# Reshaping a minibinder against a Fic family protein

The surface this binder covers is mostly helical. It mixes aliphatic and aromatic side chains with acidic and basic ones, and has a loop at one edge and a cluster of arginines nearby. It belongs to a Fic family protein from Gammaproteobacteria.

Target sequence: VLDGKRVLGLPREIQEVRNAFSAYEVMPEWQPSLRDDLLAAHALLMHGLIDDAGSYRRGGVGIYRGERLLHMAPPANRVPQLMDDLLAWLSRCELHPLIASCVFHFEFEFIHPFAGGNRRMGRLWQTLI

Starting binder, 93 residues: LEELLLLLVNVIEEKLGISDKKLKRIAEKYAKLIEESDDPEKAMEKYIKALAKRVKKILKEKGVSDKKIKKHIRGVEGAGMVFKDLVMDYLNQ

This is the structural model for those sequences.
Amino acid sequence: VLDGKRVLGLPREIQEVRNAFSAYEVMPEWQPSLRDDLLAAHALLMHGLIDDAGSYRRGGVGIYRGERLLHMAPPANRVPQLMDDLLAWLSRCELHPLIASCVFHFEFEFIHPFAGGNRRMGRLWQTLI
Amino acid sequence: LEELLLLLVNVIEEKLGISDKKLKRIAEKYAKLIEESDDPEKAMEKYIKALAKRVKKILKEKGVSDKKIKKHIRGVEGAGMVFKDLVMDYLNQ
Repeated sequence: VLDGKRVLGLPREIQEVRNAFSAYEVMPEWQPSLRDDLLAAHALLMHGLIDDAGSYRRGGVGIYRGERLLHMAPPANRVPQLMDDLLAWLSRCELHPLIASCVFHFEFEFIHPFAGGNRRMGRLWQTLI
Repeated sequence: LEELLLLLVNVIEEKLGISDKKLKRIAEKYAKLIEESDDPEKAMEKYIKALAKRVKKILKEKGVSDKKIKKHIRGVEGAGMVFKDLVMDYLNQ
């Protein structure tokens, strides 16, 4: 706490850093095209931070830049199929890993499958691929 | 700023069960460098690399296998990247 004003260092932010440490240590053990591994990684990365860690979102979400809405992510009921299709694509993909990782990352961010932690998950998964 | 950088050191020391004065000195050094830098994000990246390098040396001195060292360094660098994002978000707010 600096000068009587609350800043970075809250328990939540510390927990995010702890979760990342654990997730990146075990990252090579996950197969990038397996849904169960994707969900397990989200659970670890968001442990103690959100109620539905390890589960796809149930509600709609907008994608913003600052105050501006850039677009609405797909409806929540479509997320499981969209992610299954993306993962199936990844499992059959013969592209160079760098190219595949970029395509996956773009589609992942568009689908926006989790209520929170999509940025952290997208980065983690891109590194894995 | 130094107090903020020490948060990352504390997480690393907690996760690995280590305590090292040079890690704290790295935080002190980079707090000054980041405050003076034209590109604070790159200075943060260098901070993370400096921490990873020191941790690697500490673990080698303890006799940790190269395989486990690589595992722990992945953790350090991943934690560092999340920490960097949080600090940059704070600085931009």

The binder meets the target with helices 1 and 4. Every structure and binding outcome here is computed, not measured. Each mutant is made from and compared with the reference, the best design so far. Residues belong to the binder unless labelled as the target's.

## V11L, K71N, G75H, D85E

What follows from enlarging positions 11, 75 and 85 while removing the charge at 71?

Prediction: Computed binding goes down sharply. In the reference, V11 rests on target V17 and R18, K71 lies against target E25, and D85 forms salt bridges with target R119, R120 and R123. G75 only grazes target F21, Y24 and E25, so histidine may crowd that spot. The mutant has no reliable docked structure in which to check this.

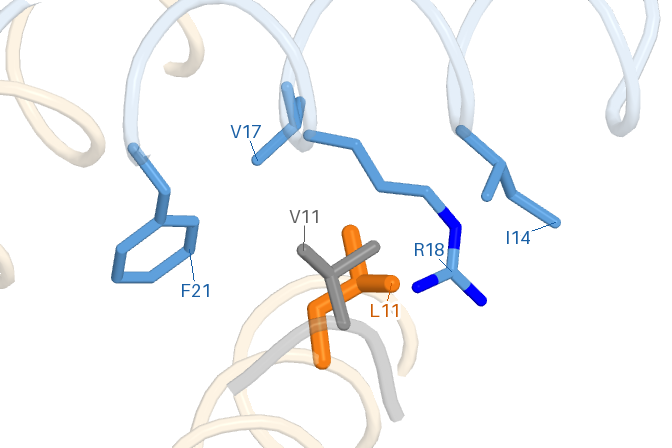
V11L near target I14, V17, R18 and F21, with the old side chain gray, the new one orange and target residues blue. Here and below, any dashes link polar atoms that lie close in one sampled model; the text counts only contacts that most of the models share.

## L16I, R74E, G75A, M81T

How does a charge reversal at 74 fare alongside three uncharged substitutions?

Prediction: This mutant is expected to be a weaker binder. R74 hydrogen-bonds to the backbone of target Y24 and E25, whereas glutamate has no side-chain donor and makes little contact. The H72 hydrogen bond to target E25 also disappears. I16 keeps its contact with target F21, A75 settles against target F21, Y24 and E25, and T81 meets target R123, but the losses apparently outweigh this packing.

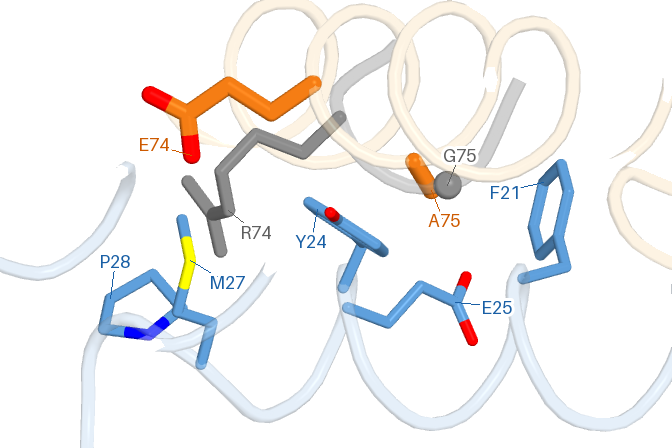
R74E and G75A beside target F21, Y24, E25, M27 and P28.

## E3V, L4Y, D85L, Y90S

What happens when two acids turn hydrophobic and a tyrosine appears at 4 and leaves 90?

Prediction: The mutant ranks lower. L85 packs against target R123 but cannot form aspartate's salt bridges, a plausible cost beside so much positive charge. Y4 and S90 give up contacts with target L8 and V7 respectively, although V3 now reaches target V7.

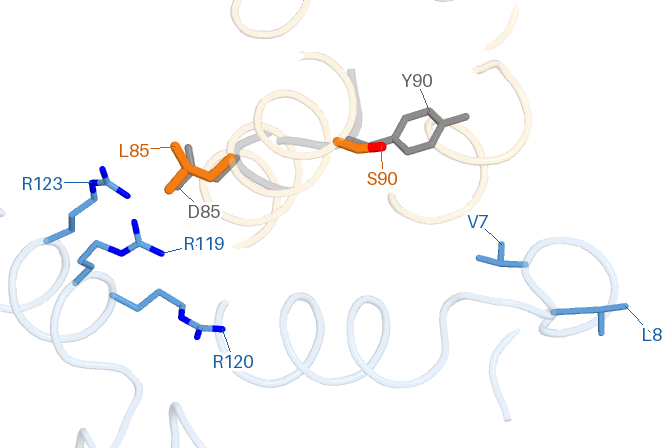
D85L and Y90S with target V7, L8, R119, R120 and R123.

## E3D, L7T, K15Y, G75F

How are aromatic rings at 15 and 75 received, together with small polar residues early in helix 1?

Prediction: The predicted effect is strongly negative, and no dependable pose emerges. K15 normally lies along target R18 and F21 and hydrogen-bonds to target S22, which a rigid tyrosine may be unable to copy. Phenylalanine again puts bulk at 75. Neither suspect is separated from E3D and L7T.

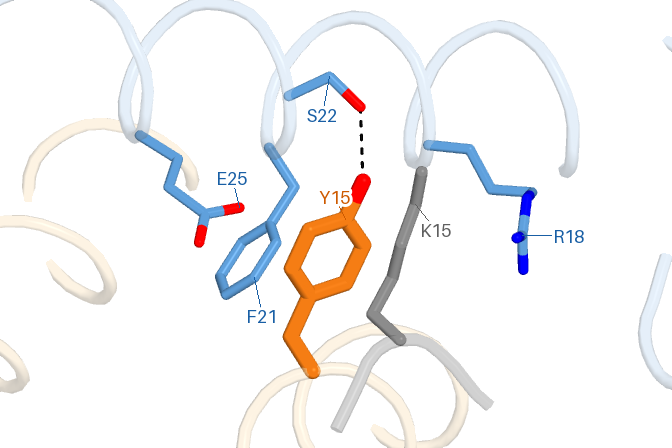
K15Y near target R18, F21, S22 and E25.

## L8V, I12A, G78N

What if two hydrophobic residues in helix 1 shrink and a glycine in helix 4 grows?

Prediction: The mutations are expected to reduce affinity greatly, leaving the pose uncertain. The original residues make only glancing contacts: L8 with target V17, I12 with target F21, and G78 with target A20 and Y24. Asparagine may block the close approach of helix 4, or the smaller side chains may loosen the binder's own core.

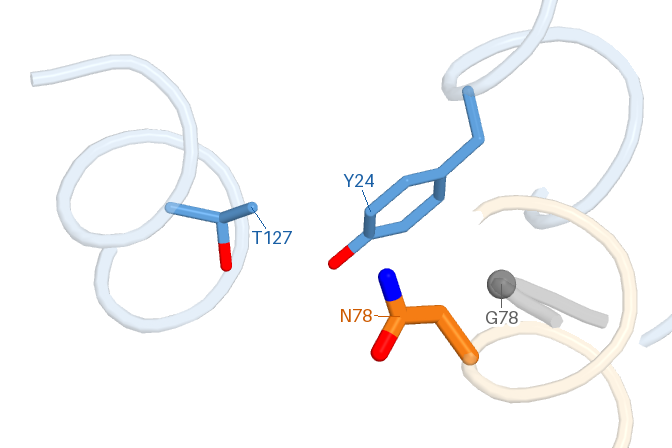
G78N beside target Y24 and T127.

## E3D, E14H, L86P, Y90H

What do two histidines, a shorter acid and a proline late in helix 4 do?

Prediction: Computed binding stays about level. H14 loses the salt bridge to target R18, H90 leaves target V7, and D85 parts from target R120, suggesting that these contacts are dispensable. Proline usually strains a helix, yet P86 still touches target E13.

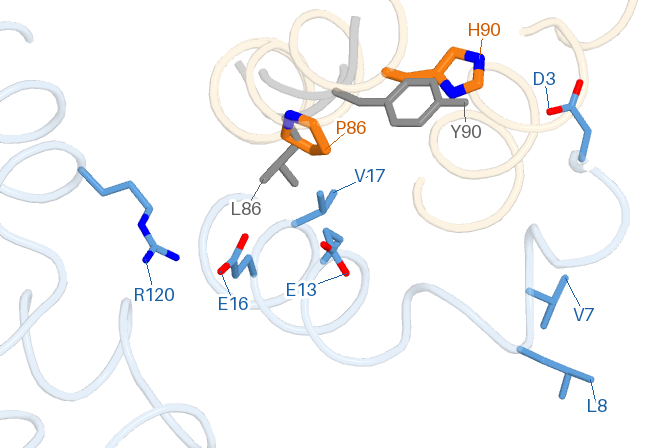
L86P and Y90H with target V7, L8, E13, E16, V17 and R120.

## E3Y, E14D, F83V, L86P

How does the same proline fare with smaller residues at 14 and 83 and a ring at 3?

Prediction: The mutant ranks about the same as the reference. D14 retains the salt bridge to target R18, V83 still meets target V17, and Y3 finds target L10. P86 loses steady contact altogether, which hints that leucine contributes little there.

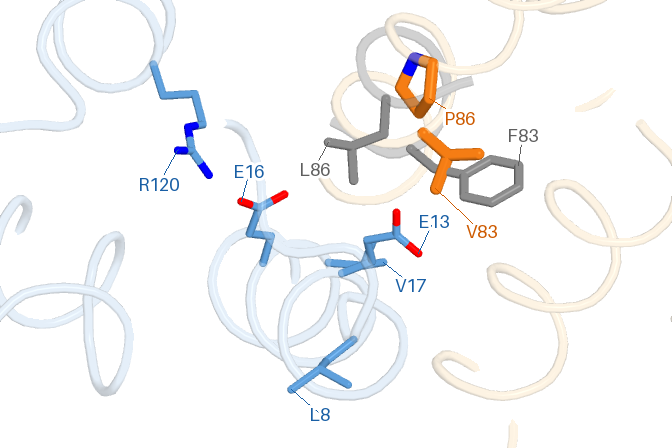
L86P and F83V near target L8, E13, E16, V17 and R120.

## L7I, F83L, L86F, D89E

What comes of swapping leucine and phenylalanine between 83 and 86, with conservative changes at 7 and 89?

Prediction: This mutant is expected to be a stronger binder. Where L86 packs only against target E13, F86 spreads over target E13, E16 and V17. I7 engages target I14 and V17, while L7 only skims the loop. L83 largely withdraws from target V17, and E89 makes no lasting contact. Fuller hydrophobic cover around target V17 probably explains the gain, though no single mutation is isolated. All four carry forward into the new reference.

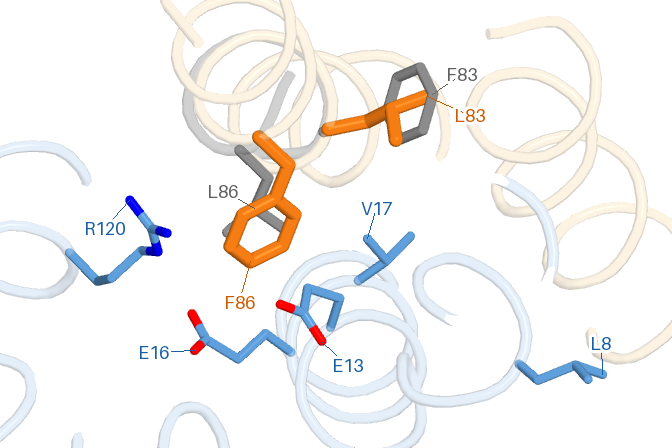
L86F and F83L near target L8, E13, E16, V17 and R120.

## E3Q, I7V, E14D, D85E

What is the effect of four conservative substitutions, two of which alter the length of an acid?

Prediction: Expected affinity is essentially unchanged. V7 keeps target I14 and V17, D14 pairs with target R18, and E85 preserves the salt bridges to the target's arginine cluster. Charge seems to matter more than length at 85, so D85E alone is unlikely to explain the first mutant's fall.

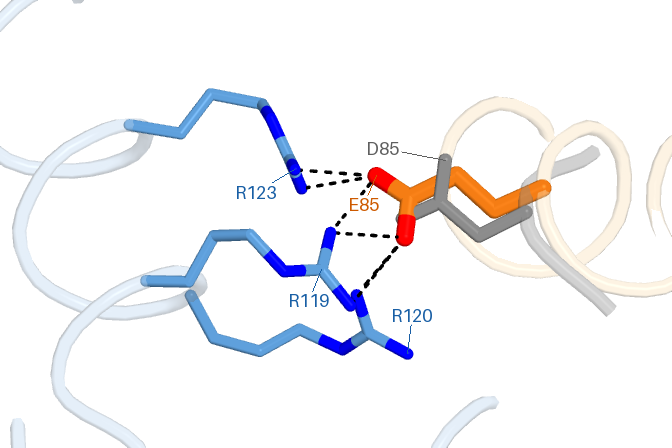
D85E facing target R119, R120 and R123.

## I7E, K15R, K71E, D85N

What if acids appear at 7 and 71, the acid at 85 is neutralized, and 15 becomes arginine?

Prediction: Computed binding goes down. N85 hardly reaches target R123 and forms no salt bridges. E7 loses target V17, and E71 trades contact with target E25 for a position near the like-charged target E29. R15 keeps the hydrogen bond to target S22 and adds a salt bridge to target E25, but any benefit appears to be outweighed.

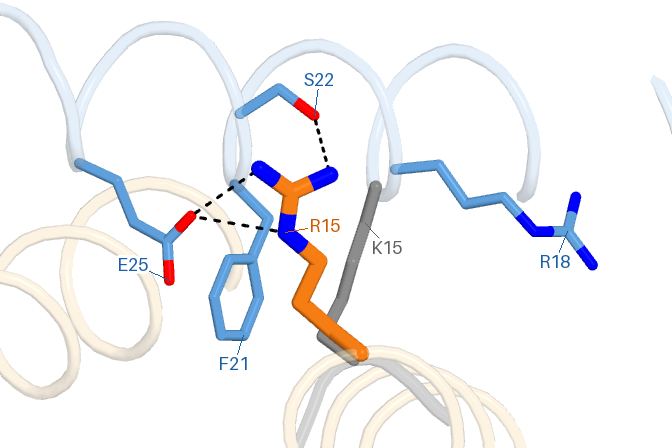
K15R near target R18, F21, S22 and E25.

## V11I, K71Q, G75E, Y90F

How does an acid at 75 fare with glutamine at 71 and more hydrophobic residues at 11 and 90?

Prediction: The predicted effect is negative. I11 keeps valine's partners, F90 has no steady contact, and Q71 hydrogen-bonds to the backbone of target Y24 and E25. However, E75 brings negative charge close to target E25, and both the H72 bond to that residue and the R74 bond to target Y24 vanish. Crowding and repulsion are plausible causes: every mutant replacing G75 ranks lower, though always with other mutations present.

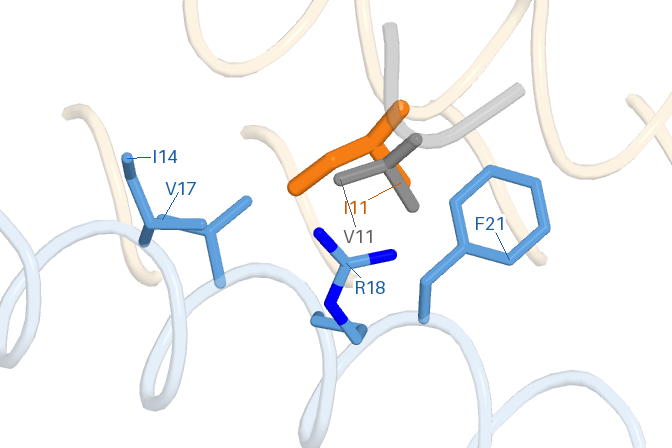
V11I near target I14, V17, R18 and F21.

## A43E, A52K, V76A

What do two new charges in helix 3 and a smaller residue at 76 achieve?

Prediction: The predicted effect is neutral. Positions 43 and 52 have no steady target contact before or after. A76 only brushes target F21, where valine packs against it, while R74 gains contact with target Y24. The valine's packing seems unnecessary.

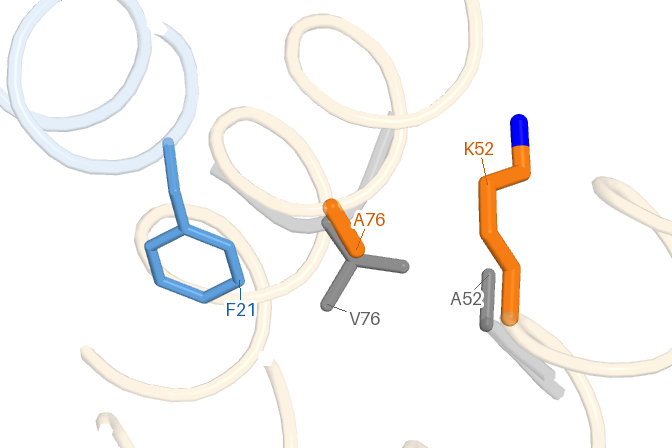
V76A and A52K, with target F21.

## K21D, A43E, V76A

What if A43E and V76A are paired instead with a charge reversal in helix 2?

Prediction: Computed binding again hardly moves. D21 and E43 stay off the target, like the residues they replace. Here A76 does pack against target F21, and R74 again meets target Y24, so alanine appears adequate at 76.

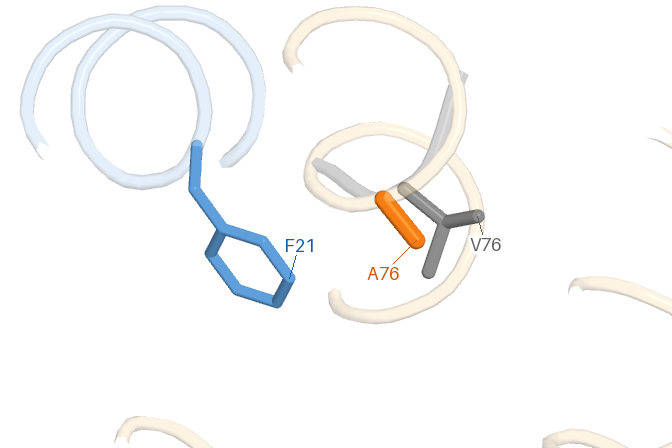
V76A beside target F21.

## A79Y, V82E, F86R

How does the middle of helix 4 respond to a tyrosine and two charged residues?

Prediction: The mutant is expected to be a much weaker binder, with no trustworthy pose. In the reference, A79 fits against target V17 and F21, and V82 nestles among target E16, V17, A20 and R120. Tyrosine probably overfills the first space, glutamate would bury a charge in the second, and R86 removes the ring covering target V17. Their separate costs are unknown.

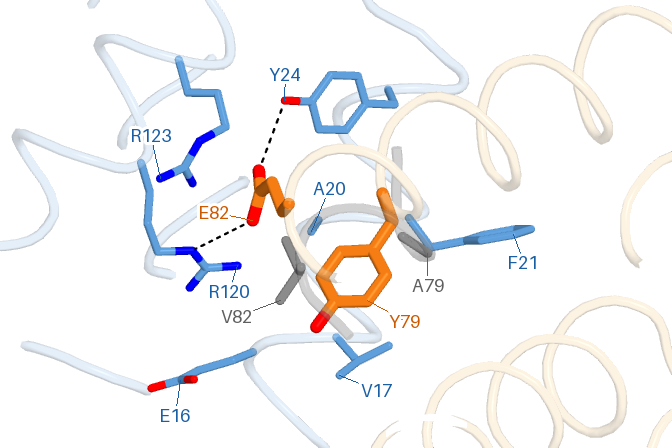
V82E and A79Y among target E16, V17, A20, F21, Y24, R120 and R123.

## I7K, I12L, E14A

What happens when helix 1 gains a lysine, loses an acid and exchanges isoleucine for leucine?

Prediction: The ranking is about even. K7 leaves target V17 but keeps target I14 and hydrogen-bonds to the backbone of target G9. L12 packs against target F21, while V11 loses target V17 and F21. Gains and losses may cancel, and A14 again suggests that the salt bridge to target R18 is optional.

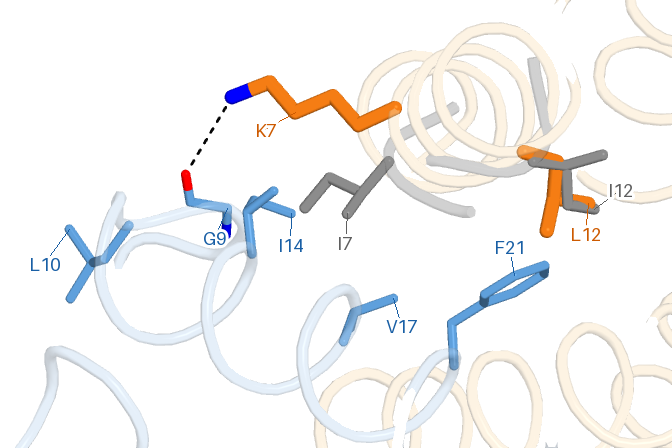
I7K and I12L with target G9, L10, I14, V17 and F21.

## L1S, A52K, V76A

What if A52K and V76A are combined with a serine at the N terminus?

Prediction: These mutations are expected to enhance affinity greatly, and all three carry forward. Neither position 1 nor 52 holds a steady target contact, before or after. A76 eases away from target F21 and R74 gains target Y24, just as in the neutral A43E, A52K, V76A mutant. Having L1S in place of A43E is the only sequence difference between the two, and the contacts do not explain the jump.

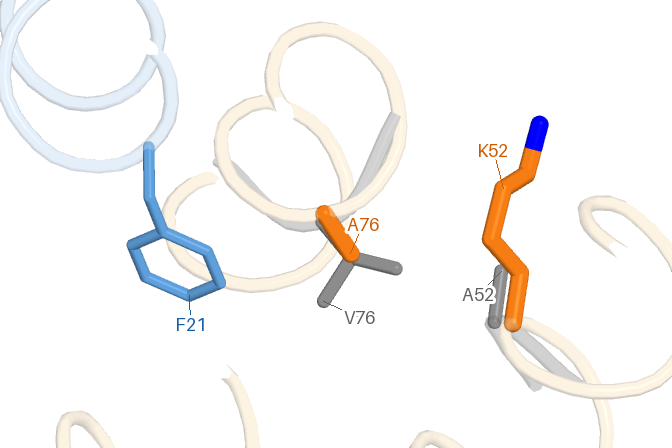
V76A and A52K, with target F21.

## The resulting design

The last mutant is the best overall. It carries L1S, L7I, A52K, V76A, F83L, L86F and D89E, ranks far above the start, and has a confidently predicted interface.

Final binder: SEELLLILVNVIEEKLGISDKKLKRIAEKYAKLIEESDDPEKAMEKYIKALKKRVKKILKEKGVSDKKIKKHIRGAEGAGMVLKDFVMEYLNQ

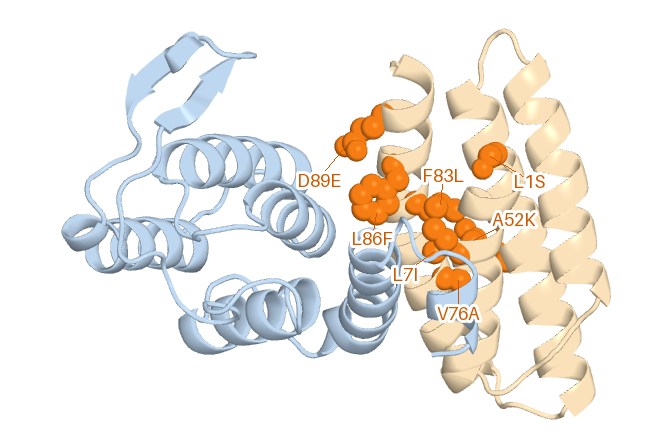
The whole final complex, with the target pale blue, the binder pale orange and side chains that differ from the start as orange spheres.

## What this target wants

The predictions favor close hydrophobic packing around target V17 and F21. Helix 1 supplies it through I7, V11 and L16, and helix 4 through a small A79, a compact V82 and an aromatic F86. Alanine suffices at 76.

Around this center, they favor an acid at 85, either aspartate or glutamate, facing target R119, R120 and R123. Hydrogen-bond donors suit the other side: K15 for target S22, H72 for target E25, and R74 for the backbone of target Y24 and E25. Positions 3, 14 and 90 appear permissive.

The changes to avoid are inferred from combined mutations. Computed binding is lower in mutants that replace glycine at 75 or 78, put a ring at 15 or 79, place charges at 82 and 86, neutralize 85, or introduce acids at 71, 74 or 75 near the target's acidic edge.